# A nanobody against an HTH cro/C1-type domain-containing protein

Target: MAEKFSHYDSADYLETEEDIRLYLEACQDEGGDDPAFIVHTLGVVARARNMSQLARDSGLTRAGLYKALSPEGNPSFATVQKVAKGLGLKLTIQPISQ

Starting nanobody, numbered sequentially along the chain: QVQLVESGGGLVQAGGSLRLSCAASGSISRADAAGWYRQAPGKQRELVAAIFLGGKTEYADSVKGRFTISRDNAKNTVYLQMNSLKPGDTAVYYCNLIYEKFGSIDEYWGQGTQVTVSS

Here is the predicted structure of the unmutated complex.
Amino acid sequence: MAEKFSHYDSADYLETEEDIRLYLEACQDEGGDDPAFIVHTLGVVARARNMSQLARDSGLTRAGLYKALSPEGNPSFATVQKVAKGLGLKLTIQPISQ
Amino acid sequence: QVQLVESGGGLVQAGGSLRLSCAASGSISRADAAGWYRQAPGKQRELVAAIFLGGKTEYADSVKGRFTISRDNAKNTVYLQMNSLKPGDTAVYYCNLIYEKFGSIDEYWGQGTQVTVSS
């Protein structure tokens, strides 16, 4: 296990649906108001599932999907919705707690 | 940009316990992984324990059931509770943080703390 993190990918540790749920919950808590962080977390979940299948299910080319999920991608909300749906995720709007 | 400082090492008799702390100079809340590694003289550095964003943990087989990793985001600190220590646990222990970026990672290491377990 020497130098395990020289090729670190968070997706390698998301093995179950419970892992993914807890990951997304923590990400929302720690950075849900930051668009770049949200895009990052969707990228992690996409890699944990299947990027080729996600591209097909989202109606994007693989190159387009990869670019959209990069930190520099700045995807439209419509693109984020397509990706989320392709990952089996539901985007919801919740009131901010007071 | 993040500096890590380990503490809590020392000399302890076999069967004893130590708690290592790793204090970060900035927020750890978005770190994708935090971990403890160890290196004995002449050996490769090996993972001891890791905790990931979302709370999942991973342990080396040799420490499973004896060591517990945890993180306190409010204090920007990562801990390793080491129980039932064995002479084979003697090593320099390093903490590490990983921030994943698209196409790369940012990796931060502390300078290490010596743990010596006498028989």

All structures and binding effects described here come from computation, not measurement.

## CDR2 and the target's tyrosines

When F52L/G54V/I98V is introduced, the complex is predicted to be much weaker. In the starting design, our first reference, binder Phe52 rests on target Tyr8 and Tyr13, and binder Ile98 on target Phe5 and Tyr8. Shrinking both may loosen this aromatic packing, but the variant has no reliable pose to inspect.

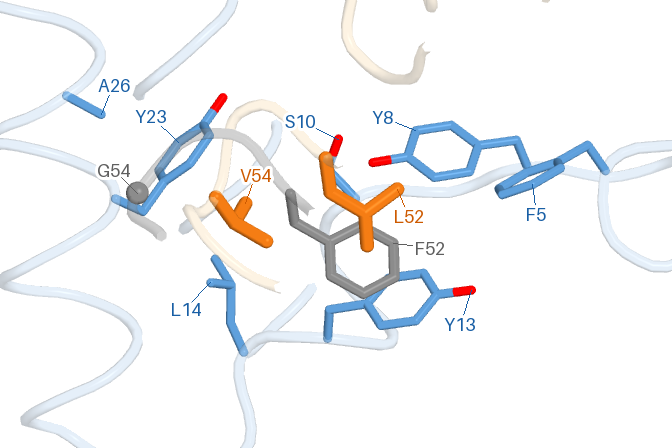
F52L and G54V near target Tyr8, Tyr13 and Tyr23, with old side chains gray, new ones orange and target residues blue. Dashes in these pictures mark polar contacts in a single prediction; the text goes by what most predictions agree on, which may be fewer bonds.

D32E/F52S/N96D leaves the nanobody a weaker predicted binder. Its Asp32, in CDR1, hydrogen-bonds to target Tyr8 and His40 in the reference. Lengthening that residue while removing the ring at 52 could disturb both loops, though the new pose is again uncertain.

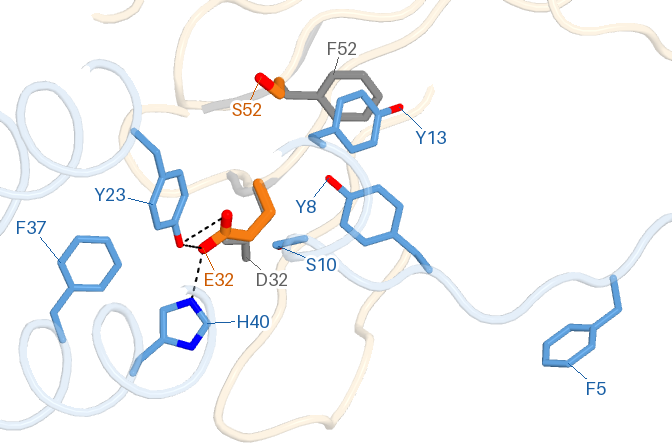
D32E and F52S near target Tyr8, Tyr13 and His40.

D32Q/F52N/E58D: a better binder by prediction, and the new reference. Binder Gln32 trades its hydrogen bond to target His40 for bonds to Ser10 and Tyr23, while binder Asn52 keeps only the packing on target Tyr13. The ring at 52 is therefore dispensable here, perhaps because the new polar contacts compensate.

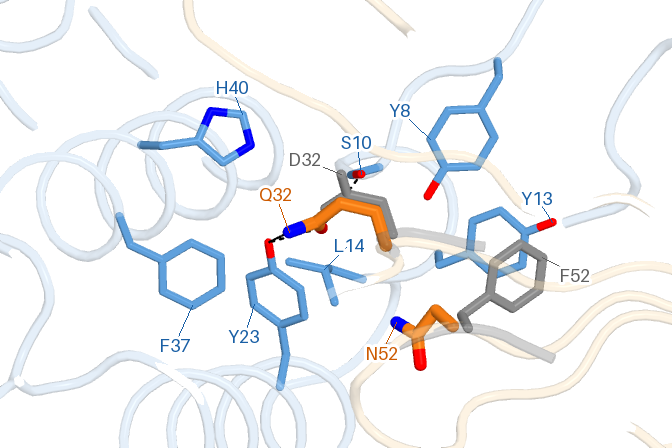
D32Q and F52N near target Tyr8, Ser10, Tyr13 and Tyr23.

## CDR1, CDR3 and the target's helices

For the R30T/G103I/I105L variant, predicted binding strength shrinks sharply, and no dependable pose emerges. Binder Arg30 normally forms a salt bridge with target Asp34, bonds to the Glu30 backbone and lies on Phe37. Threonine lacks the charge and reach for this, although the CDR3 changes may also contribute.

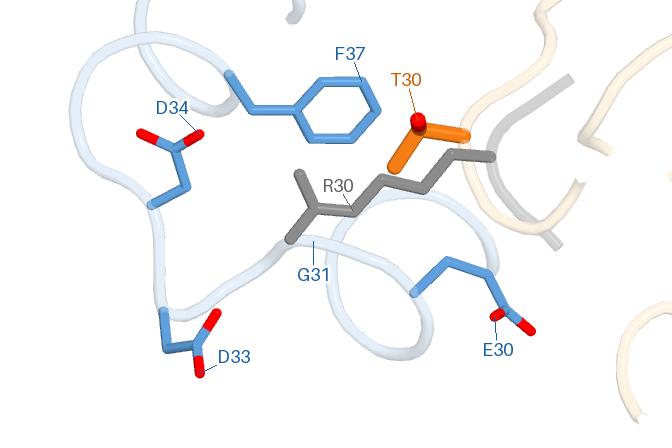
R30T near target Glu30, Asp34 and Phe37.

The F102M/G103F variant is expected to bind far less tightly than the reference. At the CDR3 tip, Phe102 packs on target Ala36 and Pro71; methionine shifts to Leu69, Ser70 and Pro71, with the binder's new Phe103 alongside. The tip still reaches the target, so the contacts do not readily explain the drop.

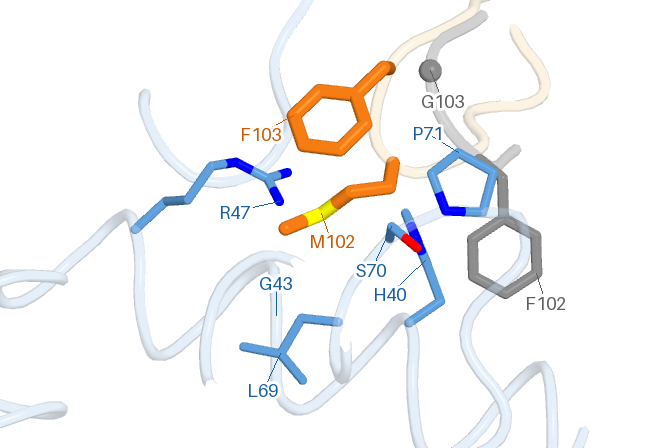
F102M and G103F near target Leu69, Ser70 and Pro71, with the old binder laid onto the new pose.

When D58K/I105L is introduced, the modelled complex is tighter, and both changes are kept. Binder Lys58 packs on target Tyr13, which aspartate only grazed, and a positive charge plausibly suits this acidic stretch. Binder Leu105 covers target Tyr8 as isoleucine did, while binder Glu100 regains a salt bridge to target Arg47 that the starting design had.

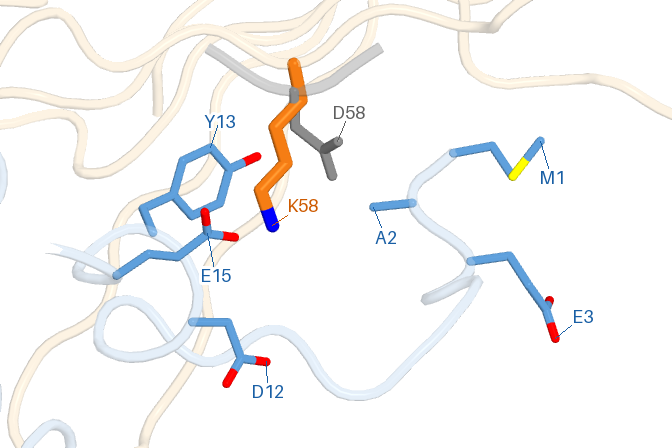
D58K near target Asp12, Tyr13 and Glu15.

G54L/F102Y leaves the nanobody a much weaker predicted binder, with no settled pose. Its Phe102 in the reference sits among target Ala36, Val39, His40 and Leu69 to Pro71, where a hydroxyl may be hard to bury. Leucine at binder position 54 could also crowd the target helix bearing Leu22 and Ala26.

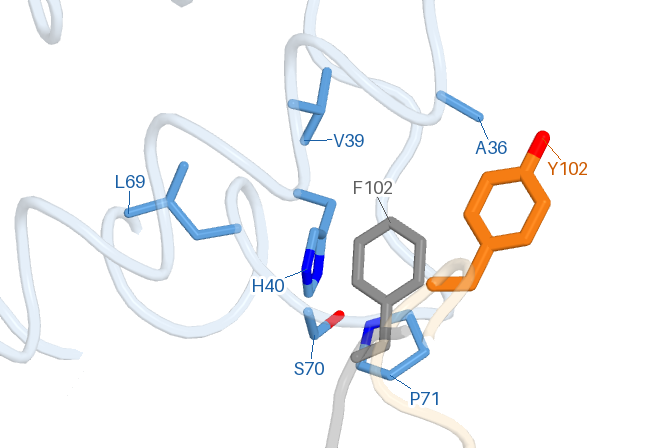
F102Y near target Val39, His40, Leu69 and Pro71.

## The surface around target Tyr8 and Tyr13

Q32D/Y99W: a better predicted binder, which becomes the reference. The binder's restored Asp32 keeps only the hydrogen bond to target Tyr23, and its Trp99, like the tyrosine, makes no lasting contact. The benefit may be indirect, since binder Tyr37, Lys58 and Asn73 now reach target Ser6, Asp12 and Glu30, respectively.

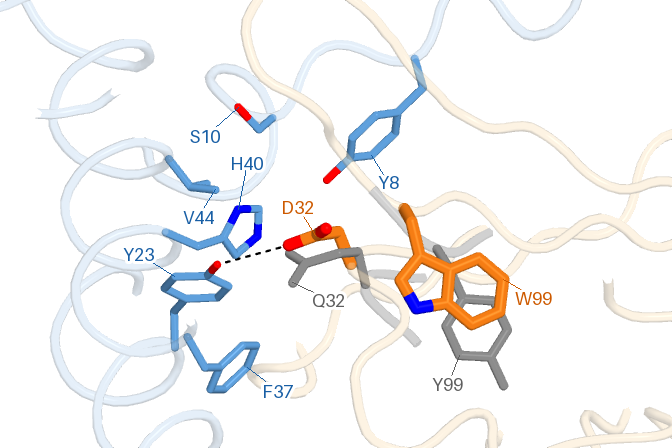
Q32D and Y99W with target Tyr8, Ser10, Tyr23 and His40.

For the R30S/K56R variant, computed binding strength falls steeply. Binder Arg56 keeps the lysine's salt bridge to target Asp19 and adds one to Glu15. Binder Ser30 still touches target Phe37 but loses the bridge to Asp34, which looks the likelier cause.

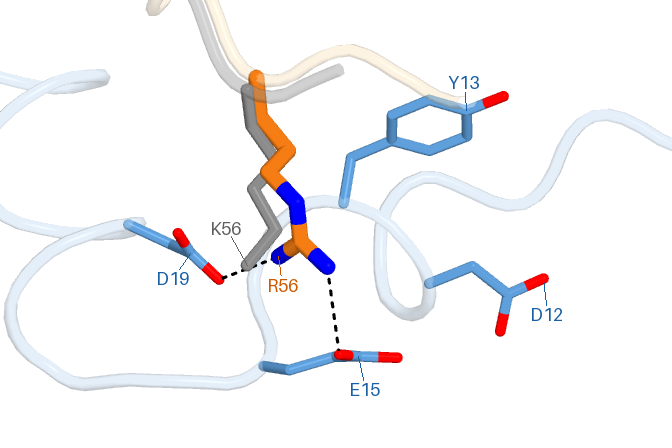
K56R near target Tyr13, Glu15 and Asp19.

The I98T/E107P variant is predicted to bind less tightly than the reference. Binder Thr98 only brushes target Tyr8, where isoleucine packed, and binder Pro107 cannot replace the glutamate's hydrogen bonds to target Ser6. Both changes probably loosen the hold on the target's N-terminal loop.

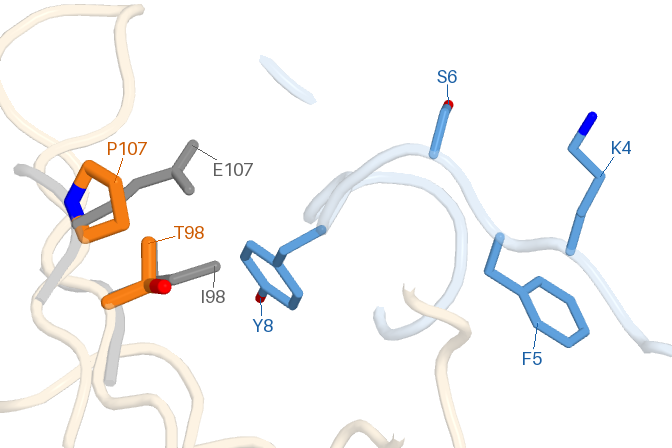
E107P and I98T near target Phe5, Ser6 and Tyr8.

When D32F/K56N is introduced, the predicted complex is far weaker and its pose unresolved. Phenylalanine cannot reproduce the hydrogen bond from binder Asp32 to target Tyr23, and asparagine lacks the charge that pairs binder Lys56 with target Asp19. Either loss could matter.

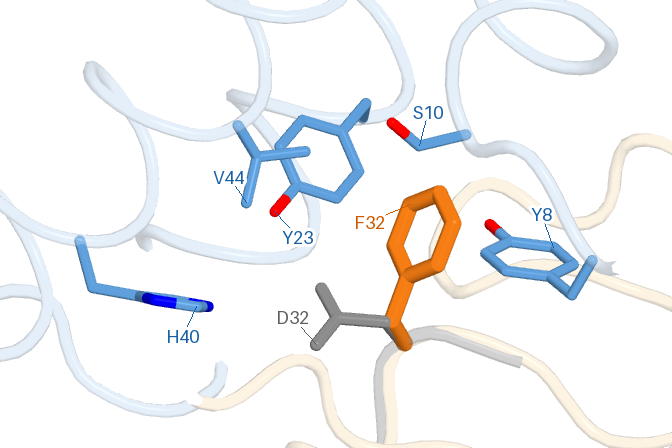
D32F near target Tyr23 and His40, with the variant laid onto the earlier design's pose.

N52Q/L105G leaves the nanobody a far weaker binder in the prediction. Its Gln52 stays on target Tyr13 and adds a hydrogen bond to the Ser10 backbone, but its Gly105 abandons target Tyr8. Uncovering that ring may be costly, and binder Leu53 also slips off target Tyr23.

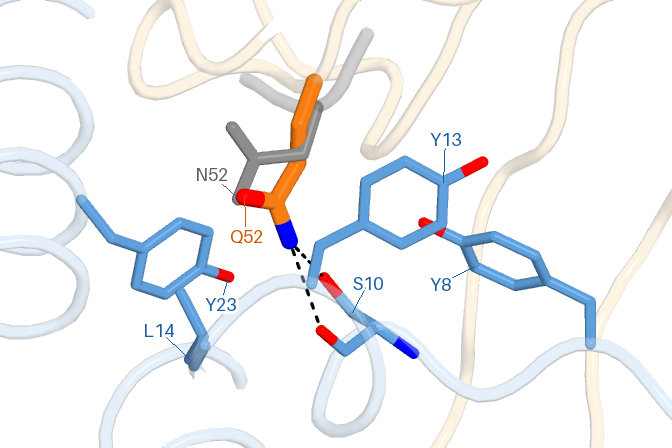
N52Q near target Ser10, Tyr13 and Tyr23.

A50S/E100D: a better binder by computation, and both changes carry forward. Binder Ser50 adds a hydrogen bond to target Tyr13 while keeping alanine's packing. The shorter binder Asp100 retains target Ser10 and Val44 but gives up the Arg47 salt bridge. Binder Phe102 now makes a backbone hydrogen bond with that arginine and packs on target Gly43, suggesting a better-seated tip.

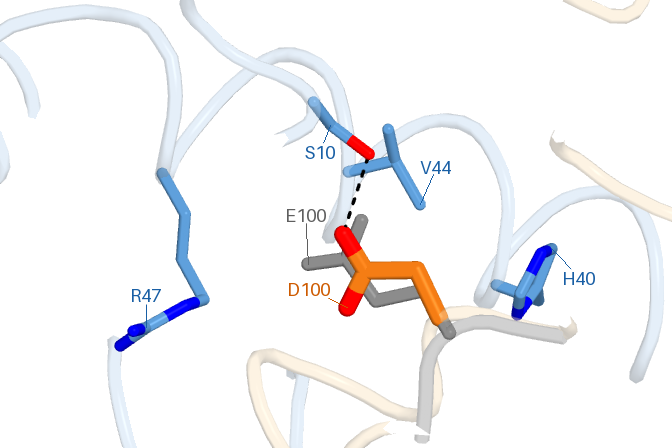
E100D near target Ser10, Val44 and Arg47.

## CDR3 and the flanking loops

For the L105A/E107D variant, predicted binding strength shrinks greatly. Binder Ala105 still meets target Tyr8, but offers less surface, and binder Asp107 seems too short to keep the hydrogen bonds to target Ser6. Farther off, binder Lys58 loses its salt bridge to target Glu15.

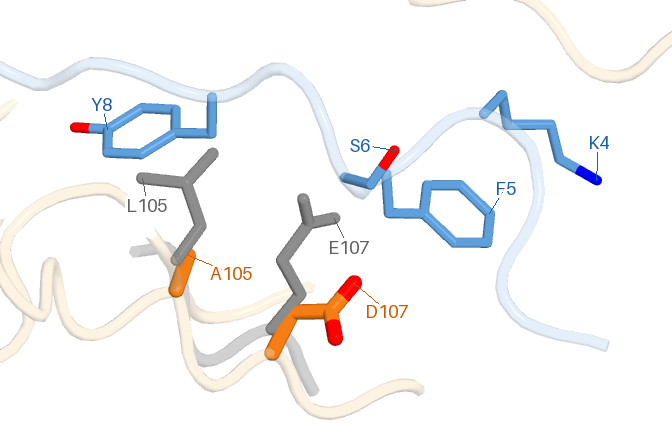
L105A and E107D near target Ser6 and Tyr8.

The D32A/D100M variant is expected to bind much less tightly than the reference, and has no trustworthy pose. Binder Asp32 bonds to target Tyr23 and His40, and binder Asp100 to target Ser10. Nonpolar replacements would presumably leave those partners unsatisfied.

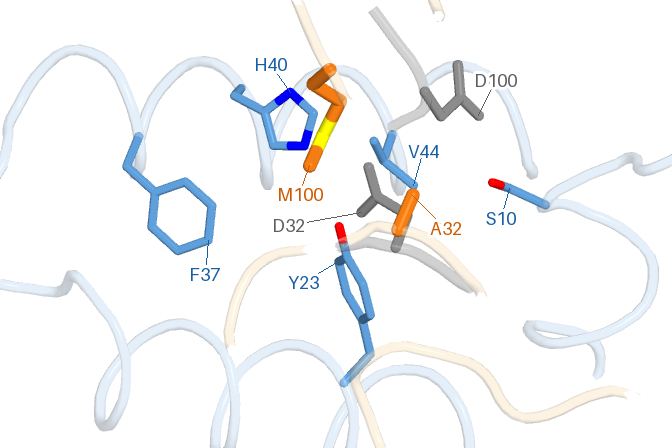
D100M and D32A near target Ser10, Tyr23 and His40, with the variant laid onto the earlier design's pose.

When L53I/F102G is introduced, the modelled complex is weaker. Binder Ile53 keeps leucine's packing on target Tyr23 and Cys27. Binder Gly102, however, vacates the site lined by target Gly43, Arg47, Met51, Tyr66 and Leu69 to Pro71, which is probably the larger cost.

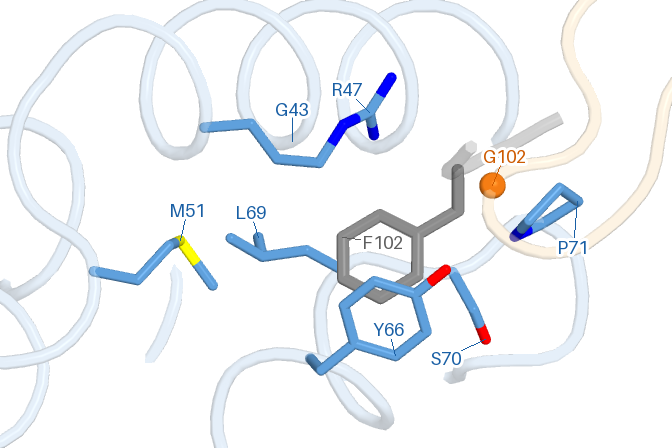
F102G near target Arg47, Met51, Tyr66 and Pro71.

G54L/F102I leaves the nanobody a much weaker predicted binder. Its Leu54 gains packing on target Leu22, while its Ile102 loses target Met51, Pro71 and the backbone bond with Arg47. A branched chain may fit this site less well than a flat ring, but the change at 54 could share responsibility.

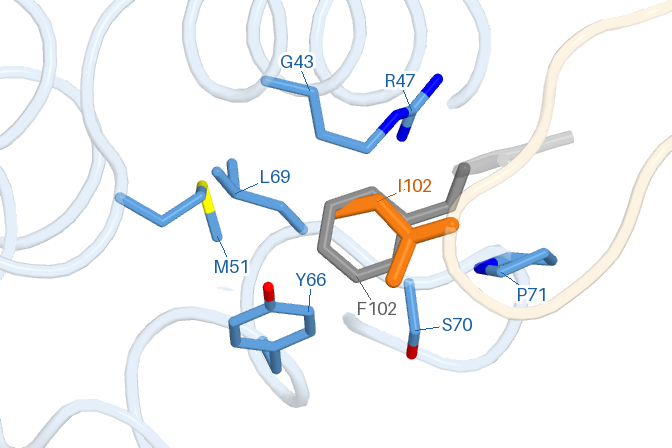
F102I near target Arg47, Met51, Tyr66 and Pro71.

R30N/K101Q: a far worse binder by prediction. Binder Gln101 packs on target Pro71, which lysine hardly reached. Binder Asn30 keeps target Phe37 but loses the Asp34 salt bridge and the Glu30 backbone bond, again suggesting that the arginine matters.

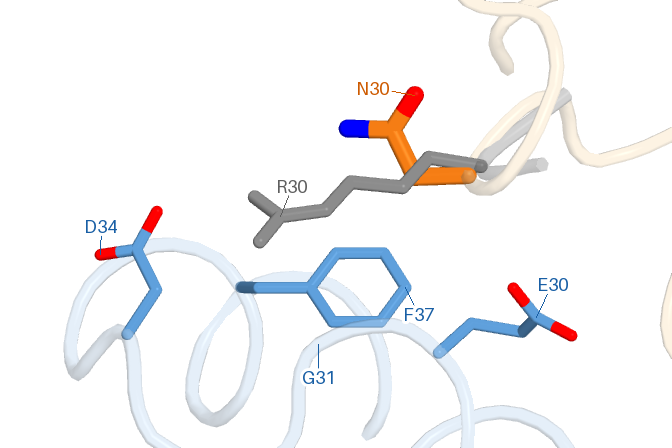
R30N near target Glu30, Asp34 and Phe37.

## The whole interface

The best design is the reference reached with A50S/E100D. It differs from the start by A50S/F52N/E58K/Y99W/E100D/I105L and is predicted to bind far better, with a confidently modelled interface.

Final sequence: QVQLVESGGGLVQAGGSLRLSCAASGSISRADAAGWYRQAPGKQRELVASINLGGKTKYADSVKGRFTISRDNAKNTVYLQMNSLKPGDTAVYYCNLIWDKFGSLDEYWGQGTQVTVSS

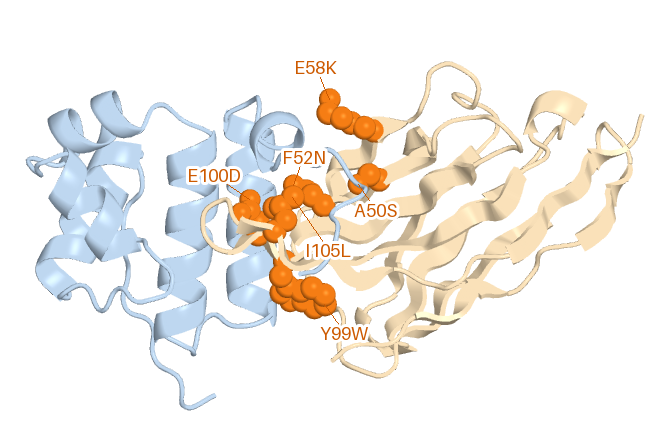
The final complex, with the target pale blue, the binder pale orange and side chains that differ from the start as orange spheres.

Since every design combines changes, preferences at single positions are inferences. The predictions favor hydrophobic cover for the target's Tyr8, from binder Ala33, Ile98 and Leu105, and for its Tyr23 and Cys27, from binder Leu53. They also favor phenylalanine at binder position 102, between target Arg47, Tyr66 and Pro71.

The target's acidic patches appear to want long, positive side chains: binder Arg30 for target Asp34, Lys56 for Asp19 and Lys58 for Glu15. Its other polar groups suit hydrogen-bonding partners: binder Ser50 and Asn52 for target Tyr13, Asp32 for Tyr23 and His40, Asp100 for Ser10, and Glu107 for Ser6.

On the binder, the predictions argue against replacing Arg30 or Phe102, trimming Ile98, Leu105 or Glu107, making 32 or 100 nonpolar, and adding bulk at Gly54 or Gly103.